Substitutions in an antibody Fv designed against a Streptomyces CATRA system-associated protein

The starting design is an antibody Fv that sits across a largely helical face of its target, a CATRA system-associated protein from Streptomyces. All structures and outcomes described here come from computational prediction, and binding has not been measured.

Target sequence: MSAPGASPRTPPGPDGRTALVDRILALLDYALTDWELPPHRWEKLGTSVETLIAAEAHGGEEAALRRTLVQLQLAAPDRVVPIGSVRPVRVSARHRERMNHLIHTLTPPEPPTAAPAPRSAPPDDRR

Starting design: VH: QVQLVQSGAEVKKPGASVKVSCKASGYTFTDDYIHWVRQAPGQGLEWMGRIYPNKGYTKYAPRLQDRVTMTRDTSTSTVYMELSSLRSEDTAVYYCARTYLSKGYPFDVWGQGTTVTVSS VL: DVVMTQSPLSLPVTLGQPASISCKSSQSLVDPWGNKRLNWFQQRPGQSPRRLIYKASNRASGVPDRFSGSGSGTDFTLKISRVEAEDVGVYYCMQNYGFRYTFGQGTRLEIK

The predicted pose of the binder on its target:
Amino acid sequence: MSAPGASPRTPPGPDGRTALVDRILALLDYALTDWELPPHRWEKLGTSVETLIAAEAHGGEEAALRRTLVQLQLAAPDRVVPIGSVRPVRVSARHRERMNHLIHTLTPPEPPTAAPAPRSAPPDDRR
Amino acid sequence: QVQLVQSGAEVKKPGASVKVSCKASGYTFTDDYIHWVRQAPGQGLEWMGRIYPNKGYTKYAPRLQDRVTMTRDTSTSTVYMELSSLRSEDTAVYYCARTYLSKGYPFDVWGQGTTVTVSS
Amino acid sequence: DVVMTQSPLSLPVTLGQPASISCKSSQSLVDPWGNKRLNWFQQRPGQSPRRLIYKASNRASGVPDRFSGSGSGTDFTLKISRVEAEDVGVYYCMQNYGFRYTFGQGTRLEIK
């Protein structure tokens, strides 16, 4: 039974969305640059990518981010390839484009890094 | 043969902008990332960002995101990096480099570098 | 940003002897599946950088097998089993954990 608490519960802090997005972006980068998967697992991952693209177009929900993170983790390459399985392949051009689209959608526009942040320490002198 | 050929040296004054080009050949331009990396005199390498030329999607280093813009022209297979509000500390050699996504090879081909000098 | 710290910064080596370069990161570069997001580059005098090692231990195509990479977590090492004259240059580690890549300061390898 996949009861609550089957994995460690780490509720998102005040930056919960940011943390989830960072983890998804890292996994997408790994998939694009490292992963070799059987074609059917690329298709399942692609479906999860499209689902999150659609969810983000409609305001985005943390639950959709969490579901996509789980699907990416489940899609990650196996350490041992079962005998008789289809040979793993690199990402196709189609999935590559869709994953890059998702990366773009999830990347926040120019964050306000130039704004002086209120800090417990004295602010940096900008001159 | 896969090549990245960059535009020539530039001399600029503080406050100006510079636009460096990187022309790709020998592969399908829209398939792979192009990164920009700079190297100040006697210093190490600093990653500036990357572009996915297919749709022009960019990701910038946080330190530079206010001043850097990367664009591409798919008809000429060329990527551009523009850095605005130049300061003397922007004096560097600027490199473009490819990440070959279909084989998973990060930074597998580098341009020859473009020297940008910012001085009064 | 992840800070990458190399040591030594200057490495004089006798031809034919081994060399070892350390790279330490301010946070773990190992993803949940055990992949190590650490790369090594070589820059010969007057040249552009070239890729040596990716994922901590995989040699790039055309890199001699005297080069090897190892390490995990926050500590990584590049080794050259027998230094040759053509190995002179600056060696950089780079992390690609997440999207914001950073380089170490570089280690200058020289023949003494």
């Amino acid at each position: 039974m996949s009861a609550p608490g089957a994995s460690p519960r780490t509720p998102p802090g005040p930056d919960g969305r940011t943390a989830l997005v960072d983890r998804i972006l890292a996994l997408l980068d790994y998939a694009l640059t490292d992963w070799e998967l059987p074609p059917h697992r690329w298709e399942k991952l692609g479906t999860s990518v499209e689902t999150l693209i659609a969810a983000e177009a409609h305001g985005g929900e943390e639950a959709a981010l969490r579901r996509t993170l789980v699907q990416l983790q489940l899609a990650a390459p196996d350490r041992v390839v079962p005998i008789g399985s289809v040979r793993p392949v690199r990402v196709s051009a189609r999935h590559r484009e869709r994953m890059n689209h998702l990366i773009h959608t999830l990347t926040p526009p120019e964050p306000p890094t130039a704004a002086p942040a209120p800090r417990s320490a004295p602010p940096d002198d900008r001159r | 043969q896969v090549q990245l050929v960059q535009s020539g040296a530039e001399v600029k004054k503080p406050g100006a902008s510079v636009k460096v080009s990187c022309k790709a050949s020998g592969y399908t331009f829209t398939d792979d990332y192009i990164h920009w990396v700079r190297q100040a005199p006697g210093q190490g390498l600093e990653w500036m960002g990357r572009i996915y030329p297919n749709k022009g999607y960019t990701k910038y280093a946080p330190r530079l995101q206010d001043r850097v813009t990367m664009t591409r022209d798919t008809s000429t297979s060329t990527v551009y990096m523009e850095l605005s509000s130049l300061r003397s500390e922007d004096t560097a050699v600027y490199y473009c480099a490819r990440t070959y996504l279909s084989k998973g090879y990060p930074f597998d081909v580098w341009g020859q570098g473009t020297t940008v000098t910012v001085s009064s | 940003d992840v800070v990458m710290t190399q040591s030594p910064l200057s490495l004089p080596v006798t031809l034919g002897q081994p060399a070892s370069i350390s790279c330490k990161s301010s946070q773990s570069l190992v993803d949940p599946w055990g992949n190590k997001r650490l790369n090594w580059f070589q820059q010969r005098p007057g040249q552009s950088p070239r890729r040596l090692i990716y994922k901590a231990s995989n040699r790039a195509s055309g890199v001699p097998d005297r080069f090897s990479g190892s390490g995990s977590g926050t500590d990584f090492t590049l080794k050259i089993s027998r230094v040759e004259a053509e190995d002179v240059g600056v060696y950089y580690c780079m992390q690609n954990y997440g999207f914001r890549y950073t380089f170490g300061q570089g280690t200058r390898l020289e023949i003494k």

Numbering is sequential along each chain. Binder residues carry the label VH or VL, and unlabelled residues belong to the target. On one side of the site, VH Y33, VH Y52 and VH Y57 gather around N100, VH D31 forms a salt bridge with R96, and VH L101 rests against L32 and R96. On the other, VL W33 and VL F99 cover the helix bearing L25, L27 and Y30. VH R50 pairs with D29, and VL R37 with both D29 and D34.

Round 1 introduces VH G104E + VL R37K, and predicted affinity decreases sharply. In the starting design, the glycine in CDR-H3 only grazes T33 and R90, while the arginine in CDR-L1 bridges two aspartates, lies against Y30 and hydrogen-bonds to T33. The variant cannot be placed on the target with confidence. Glutamate may crowd the glycine site, or lysine may fail to reproduce the arginine's branched contacts, but this pair cannot separate the two effects. The starting design remains the current lead.

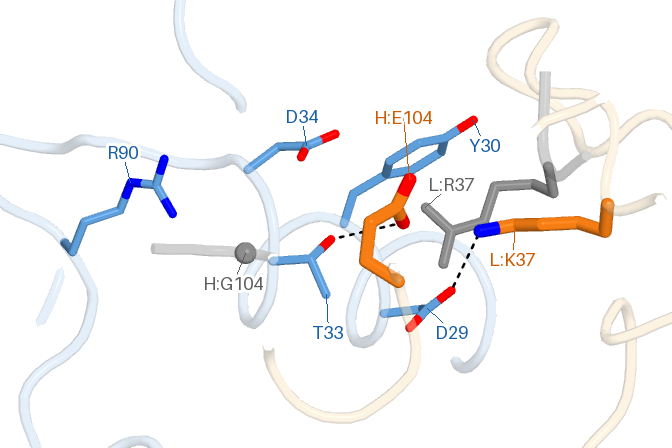
VH G104E + VL R37K near target D29, Y30, T33, D34 and R90, with old side chains in gray, new ones in orange and target residues in blue. Dashes in these pictures mark polar contacts in a single prediction; the description keeps to bonds found in a majority of the models.

In round 2, VL R37I alone is predicted to be tolerated. Isoleucine keeps the contact with Y30 but gives up both salt bridges and the hydrogen bond to T33, and VH K59 loses contact with T107. The arginine's polar contacts thus appear dispensable, which makes VH G104E the likelier cause of the previous loss. The current lead is unchanged.

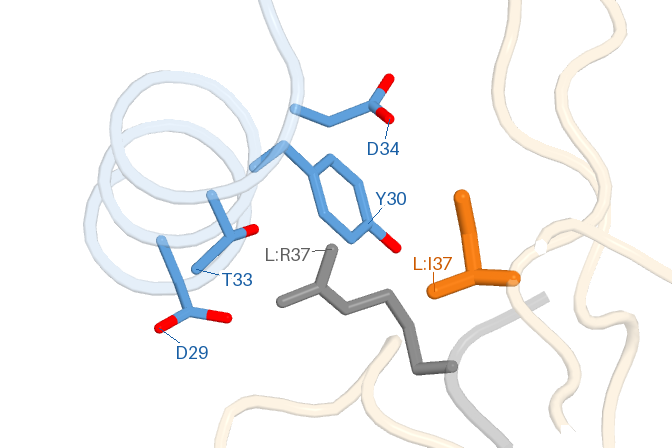
VL R37I with target D29, Y30, T33 and D34.

Round 3 makes VL G98T in CDR-L3, which is predicted to boost binding. The glycine lies at the fringe of A26, D29 and Y30, and the threonine has no persistent target contact. The Fv shifts, gaining a backbone hydrogen bond from VL Y97 to Y30 while losing the one from VH D31 to R96 and the salt bridge between VL R37 and D29. The benefit is probably indirect, perhaps because threonine restricts a flexible loop. This variant becomes the current lead.

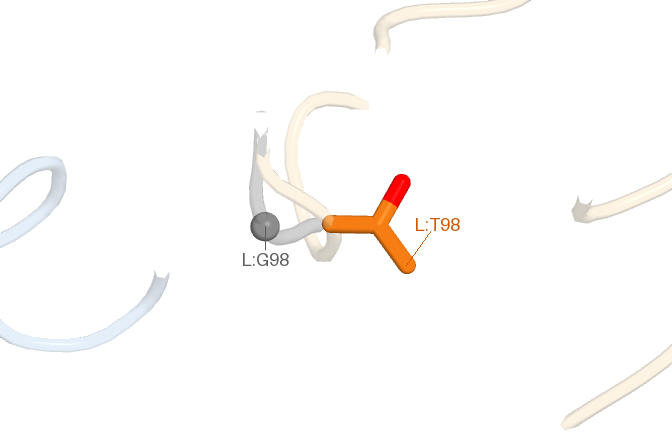
VL G98T, with the old binder overlaid on the new pose and no target residue near enough to draw.

With VH K59N + VH S102E in round 4, predicted affinity increases. The lysine touches I103 and T107 and hydrogen-bonds to the latter, whereas the shorter asparagine keeps only the hydrogen bond. The glutamate preserves the serine's backbone hydrogen bond to R90, and the pose moves again. A more negative binder may suit the region around R90 and R96, but no new salt bridge appears, and neither substitution can be credited alone. Both are carried forward.

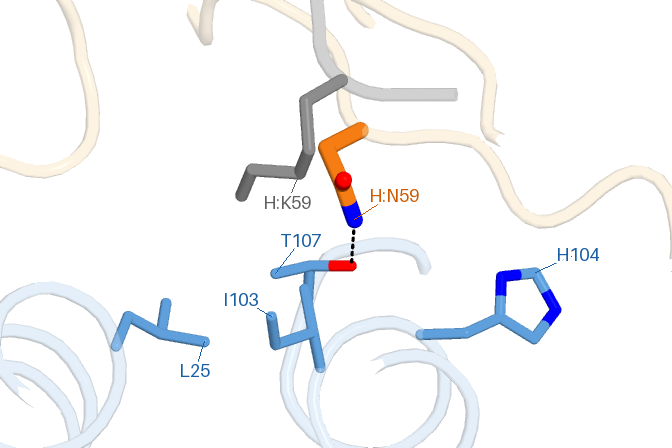
VH K59N with target L25, I103, H104 and T107.

Round 5 combines VH Y57T + VL Y97M and is predicted to be damaging. VH Y57 lies along N100, H101 and H104 and hydrogen-bonds to E97 and H101, but threonine reaches only H104. The methionine retains the backbone hydrogen bond to Y30. As the Fv repositions, VH D31 loses its salt bridge with R96 and VH N59 its hydrogen bond to T107. Removal of the VH tyrosine is the more plausible cause, although it is not tested alone. The pair is discarded.

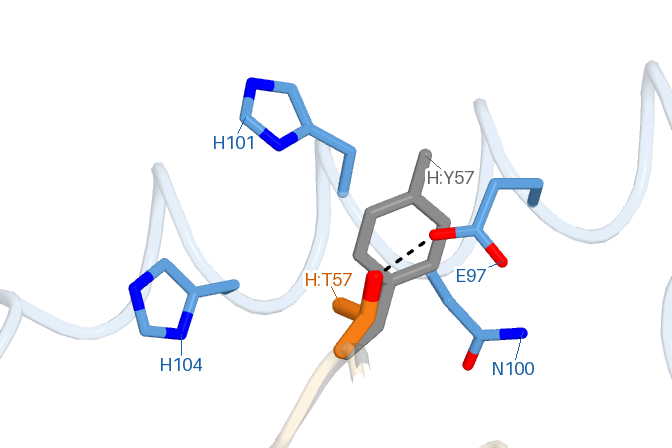
VH Y57T with target E97, N100, H101 and H104, the old binder overlaid on the new pose.

VL G34E, in round 6, leaves predicted affinity about the same. Where the glycine scarcely reaches R79, glutamate lies against it and forms a salt bridge. The attraction may be offset by the cost of stripping water from the charges and ordering two flexible side chains. The substitution is not kept.

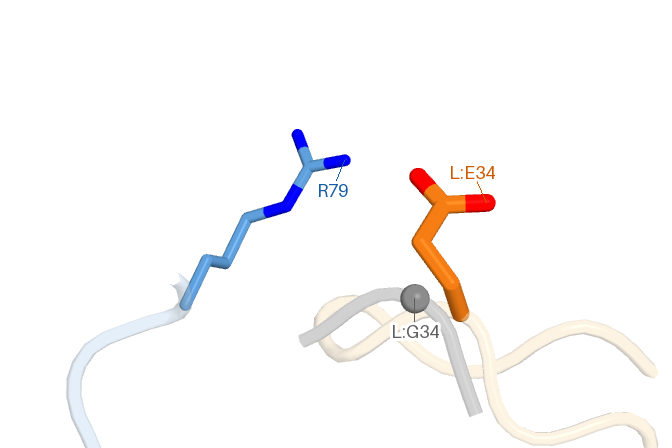
VL G34E beside target R79.

Round 7 tests VH N59E, with little effect on predicted binding. The hydrogen bond to T107 gives way to packing against I103 and T107. Elsewhere, VL F99 parts from I103, VL R100 loses a salt bridge with D22, and VL Y101 loses a hydrogen bond to D29. Gains and losses may roughly cancel, and the current lead keeps its asparagine.

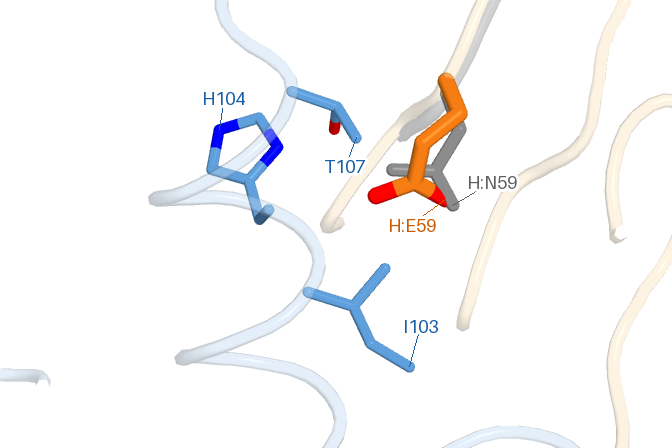
VH N59E with target I103, H104 and T107, the old binder overlaid on the new pose.

In round 8, VL N96I is predicted to be tolerated. The asparagine is in marginal contact with D29 and Y30, and isoleucine only brushes Y30, so neither seems to contribute much directly. The salt bridge from VH D31 to R96 disappears without evident cost. The current lead stands.

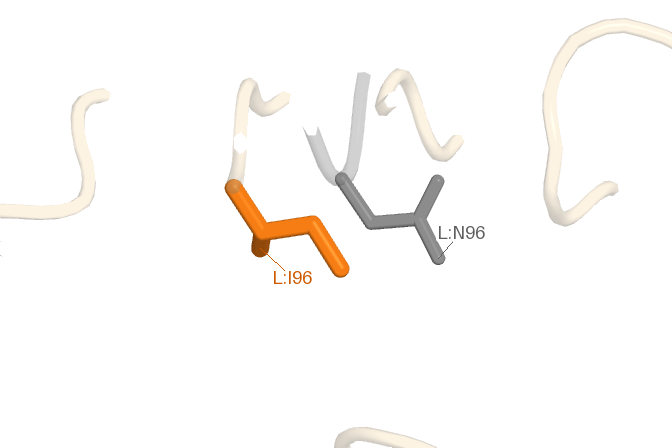
VL N96I, with no target residue near enough to draw.

Round 9 pairs VH G104Y + VL Y97I and is predicted to diminish binding greatly. The glycine sits just within reach of T33, D34 and R90, and its replacement presses on T33. The isoleucine contacts Y30 without the earlier backbone hydrogen bond. In the shifted pose, CDR-L1 gains contacts with Y30, T33 and D34, while VH D31 loses its salt bridge with R96 and VL Y101 its hydrogen bond to D29. Both variants that replace VH G104 fare very poorly, suggesting that the position needs glycine's small size or backbone freedom, though each carries a second substitution. Neither change is retained.

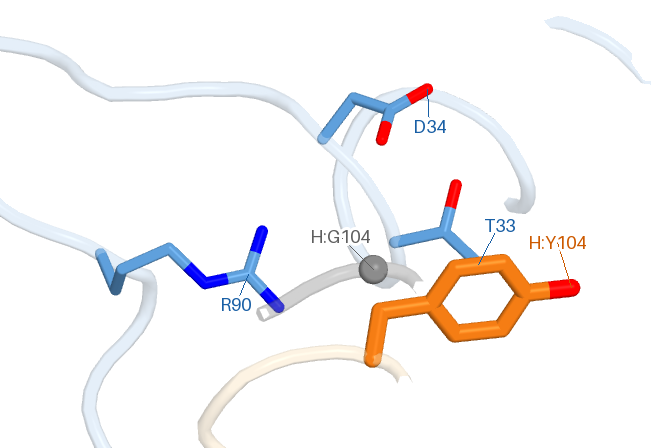
VH G104Y with target T33, D34 and R90.

Round 10 introduces VH Y52L, and predicted affinity decreases. In the current lead, this tyrosine spans R96 and N100 and hydrogen-bonds to R96. Leucine touches only N100, and a new contact between VH Y57 and E97 does not compensate. This polar stretch of helix appears to prefer a broad ring with a hydroxyl to a smaller aliphatic group, and the tyrosine stays.

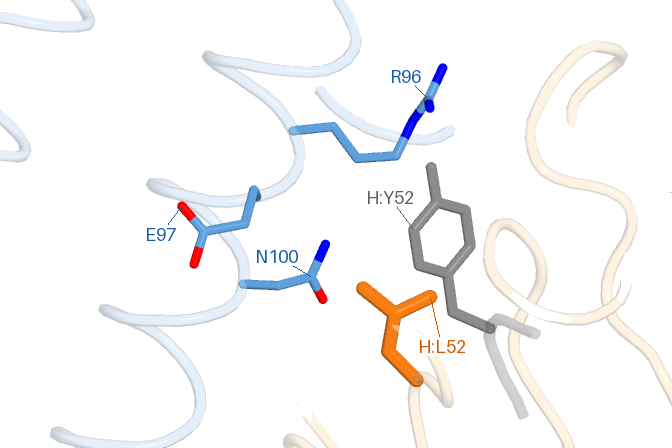
VH Y52L with target R96, E97 and N100.

VH Y57F + VL N96E, in round 11, is predicted to diminish binding. Phenylalanine still covers N100, H101 and H104 but lacks the hydroxyl, and the hydrogen bonds to E97 and H101 vanish. The glutamate only skims Y30, yet it puts a negative charge where the asparagine lay close to D29. The missing hydroxyl, charge repulsion or both could account for the result, and the pair is set aside.

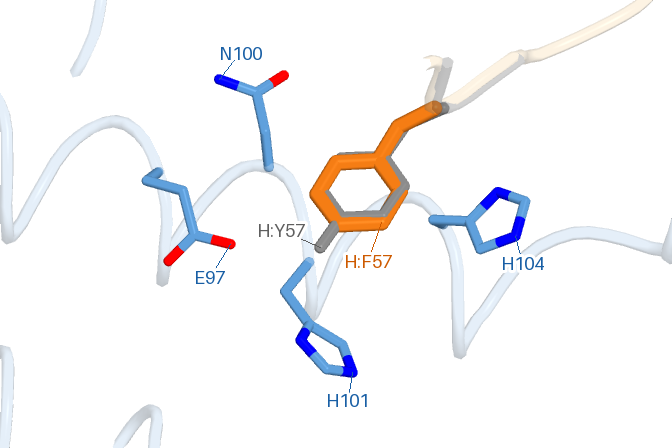
VH Y57F with target E97, N100, H101 and H104.

Round 12 makes VL Y97F, and predicted affinity is essentially unchanged. Both residues hydrogen-bond to Y30 through the backbone, which is consistent with the hydroxyl having little role here. The current lead retains tyrosine.

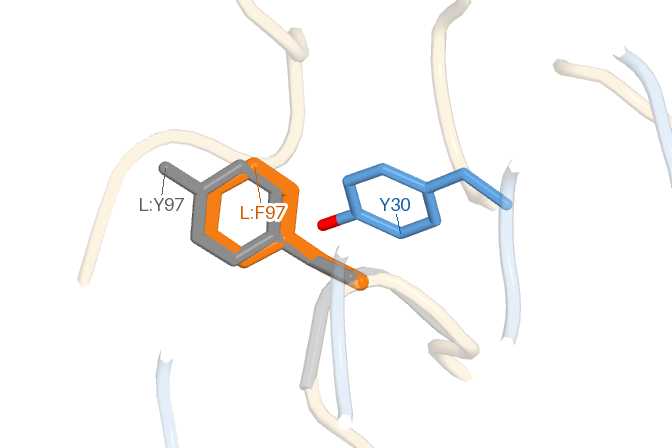
VL Y97F beside target Y30.

In round 13, VH R50A is predicted to be tolerated. The salt bridge with D29 is lost, and alanine makes no lasting contact. The pose adjusts so that VH Y57 lies against E97, VL W33 hydrogen-bonds to the backbone of P77, and VH N59 trades its hydrogen bond to T107 for packing. These changes may compensate, or the salt bridge may be worth little. The substitution is not carried forward.

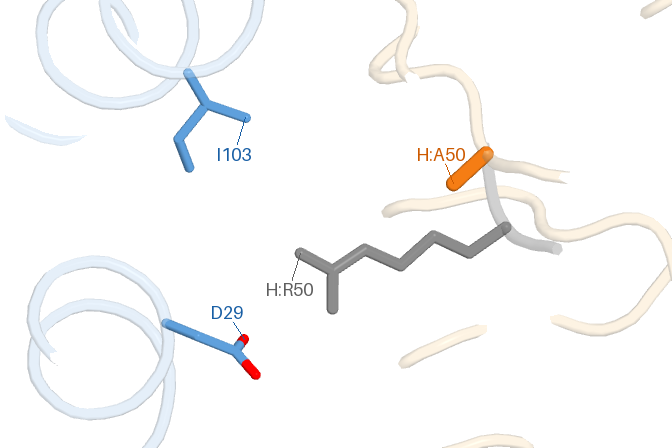
VH R50A with target D29 and I103.

Round 14 tests VL N35R, which is predicted to be advantageous. The asparagine makes only glancing contact with D34, whereas the longer arginine reaches P77, resting on it and hydrogen-bonding to its backbone. Contacts also form between VH Y52 and E97, VH L101 and T33, and VL W33 and Q73, while VH Y57 loses its hydrogen bond to E97 and VL R100 its salt bridge with D22. The arginine plausibly anchors CDR-L1 to this target loop, and it joins the current lead.

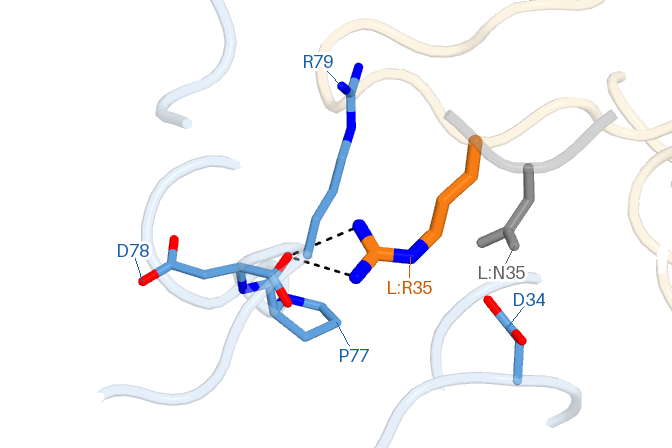
VL N35R with target D34, P77, D78 and R79.

The best design overall carries VH K59N + VH S102E + VL N35R + VL G98T. Its predicted binding is far better than that of the starting design, and its interface is modelled with confidence.

Final design: VH: QVQLVQSGAEVKKPGASVKVSCKASGYTFTDDYIHWVRQAPGQGLEWMGRIYPNKGYTNYAPRLQDRVTMTRDTSTSTVYMELSSLRSEDTAVYYCARTYLEKGYPFDVWGQGTTVTVSS VL: DVVMTQSPLSLPVTLGQPASISCKSSQSLVDPWGRKRLNWFQQRPGQSPRRLIYKASNRASGVPDRFSGSGSGTDFTLKISRVEAEDVGVYYCMQNYTFRYTFGQGTRLEIK

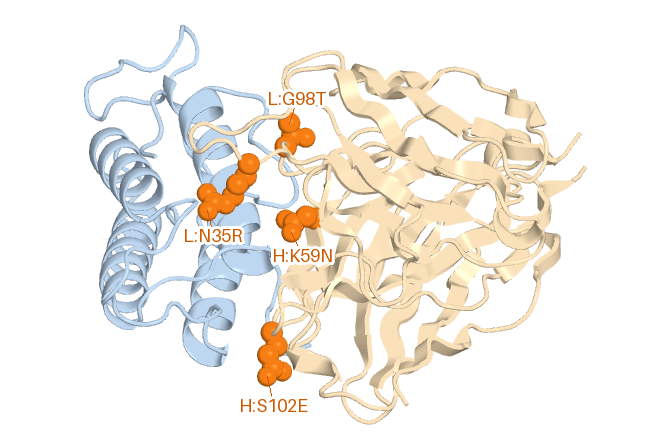
The whole final complex, with the target in pale blue, the binder in pale orange and side chains that differ from the start as orange spheres.

Taken together, the predictions favor tyrosines at VH 52 and VH 57 against the helix from R96 to H104, a long hydrogen-bond donor such as arginine at VL 35 to reach P77, threonine over glycine at VL 98, and VH N59 together with VH E102. VH Y33, VH L101, VL W33, VL F99 and VL Y101 supply further aromatic and aliphatic contacts, although their importance is untested. Individual salt bridges appear to matter less, since removing those of VH R50 or VL R37, or adding one to R79, changes little. The predictions argue against shrinking VH Y52 and, on the evidence of paired substitutions only, against replacing VH Y57 or putting a bulky or charged side chain in place of VH G104.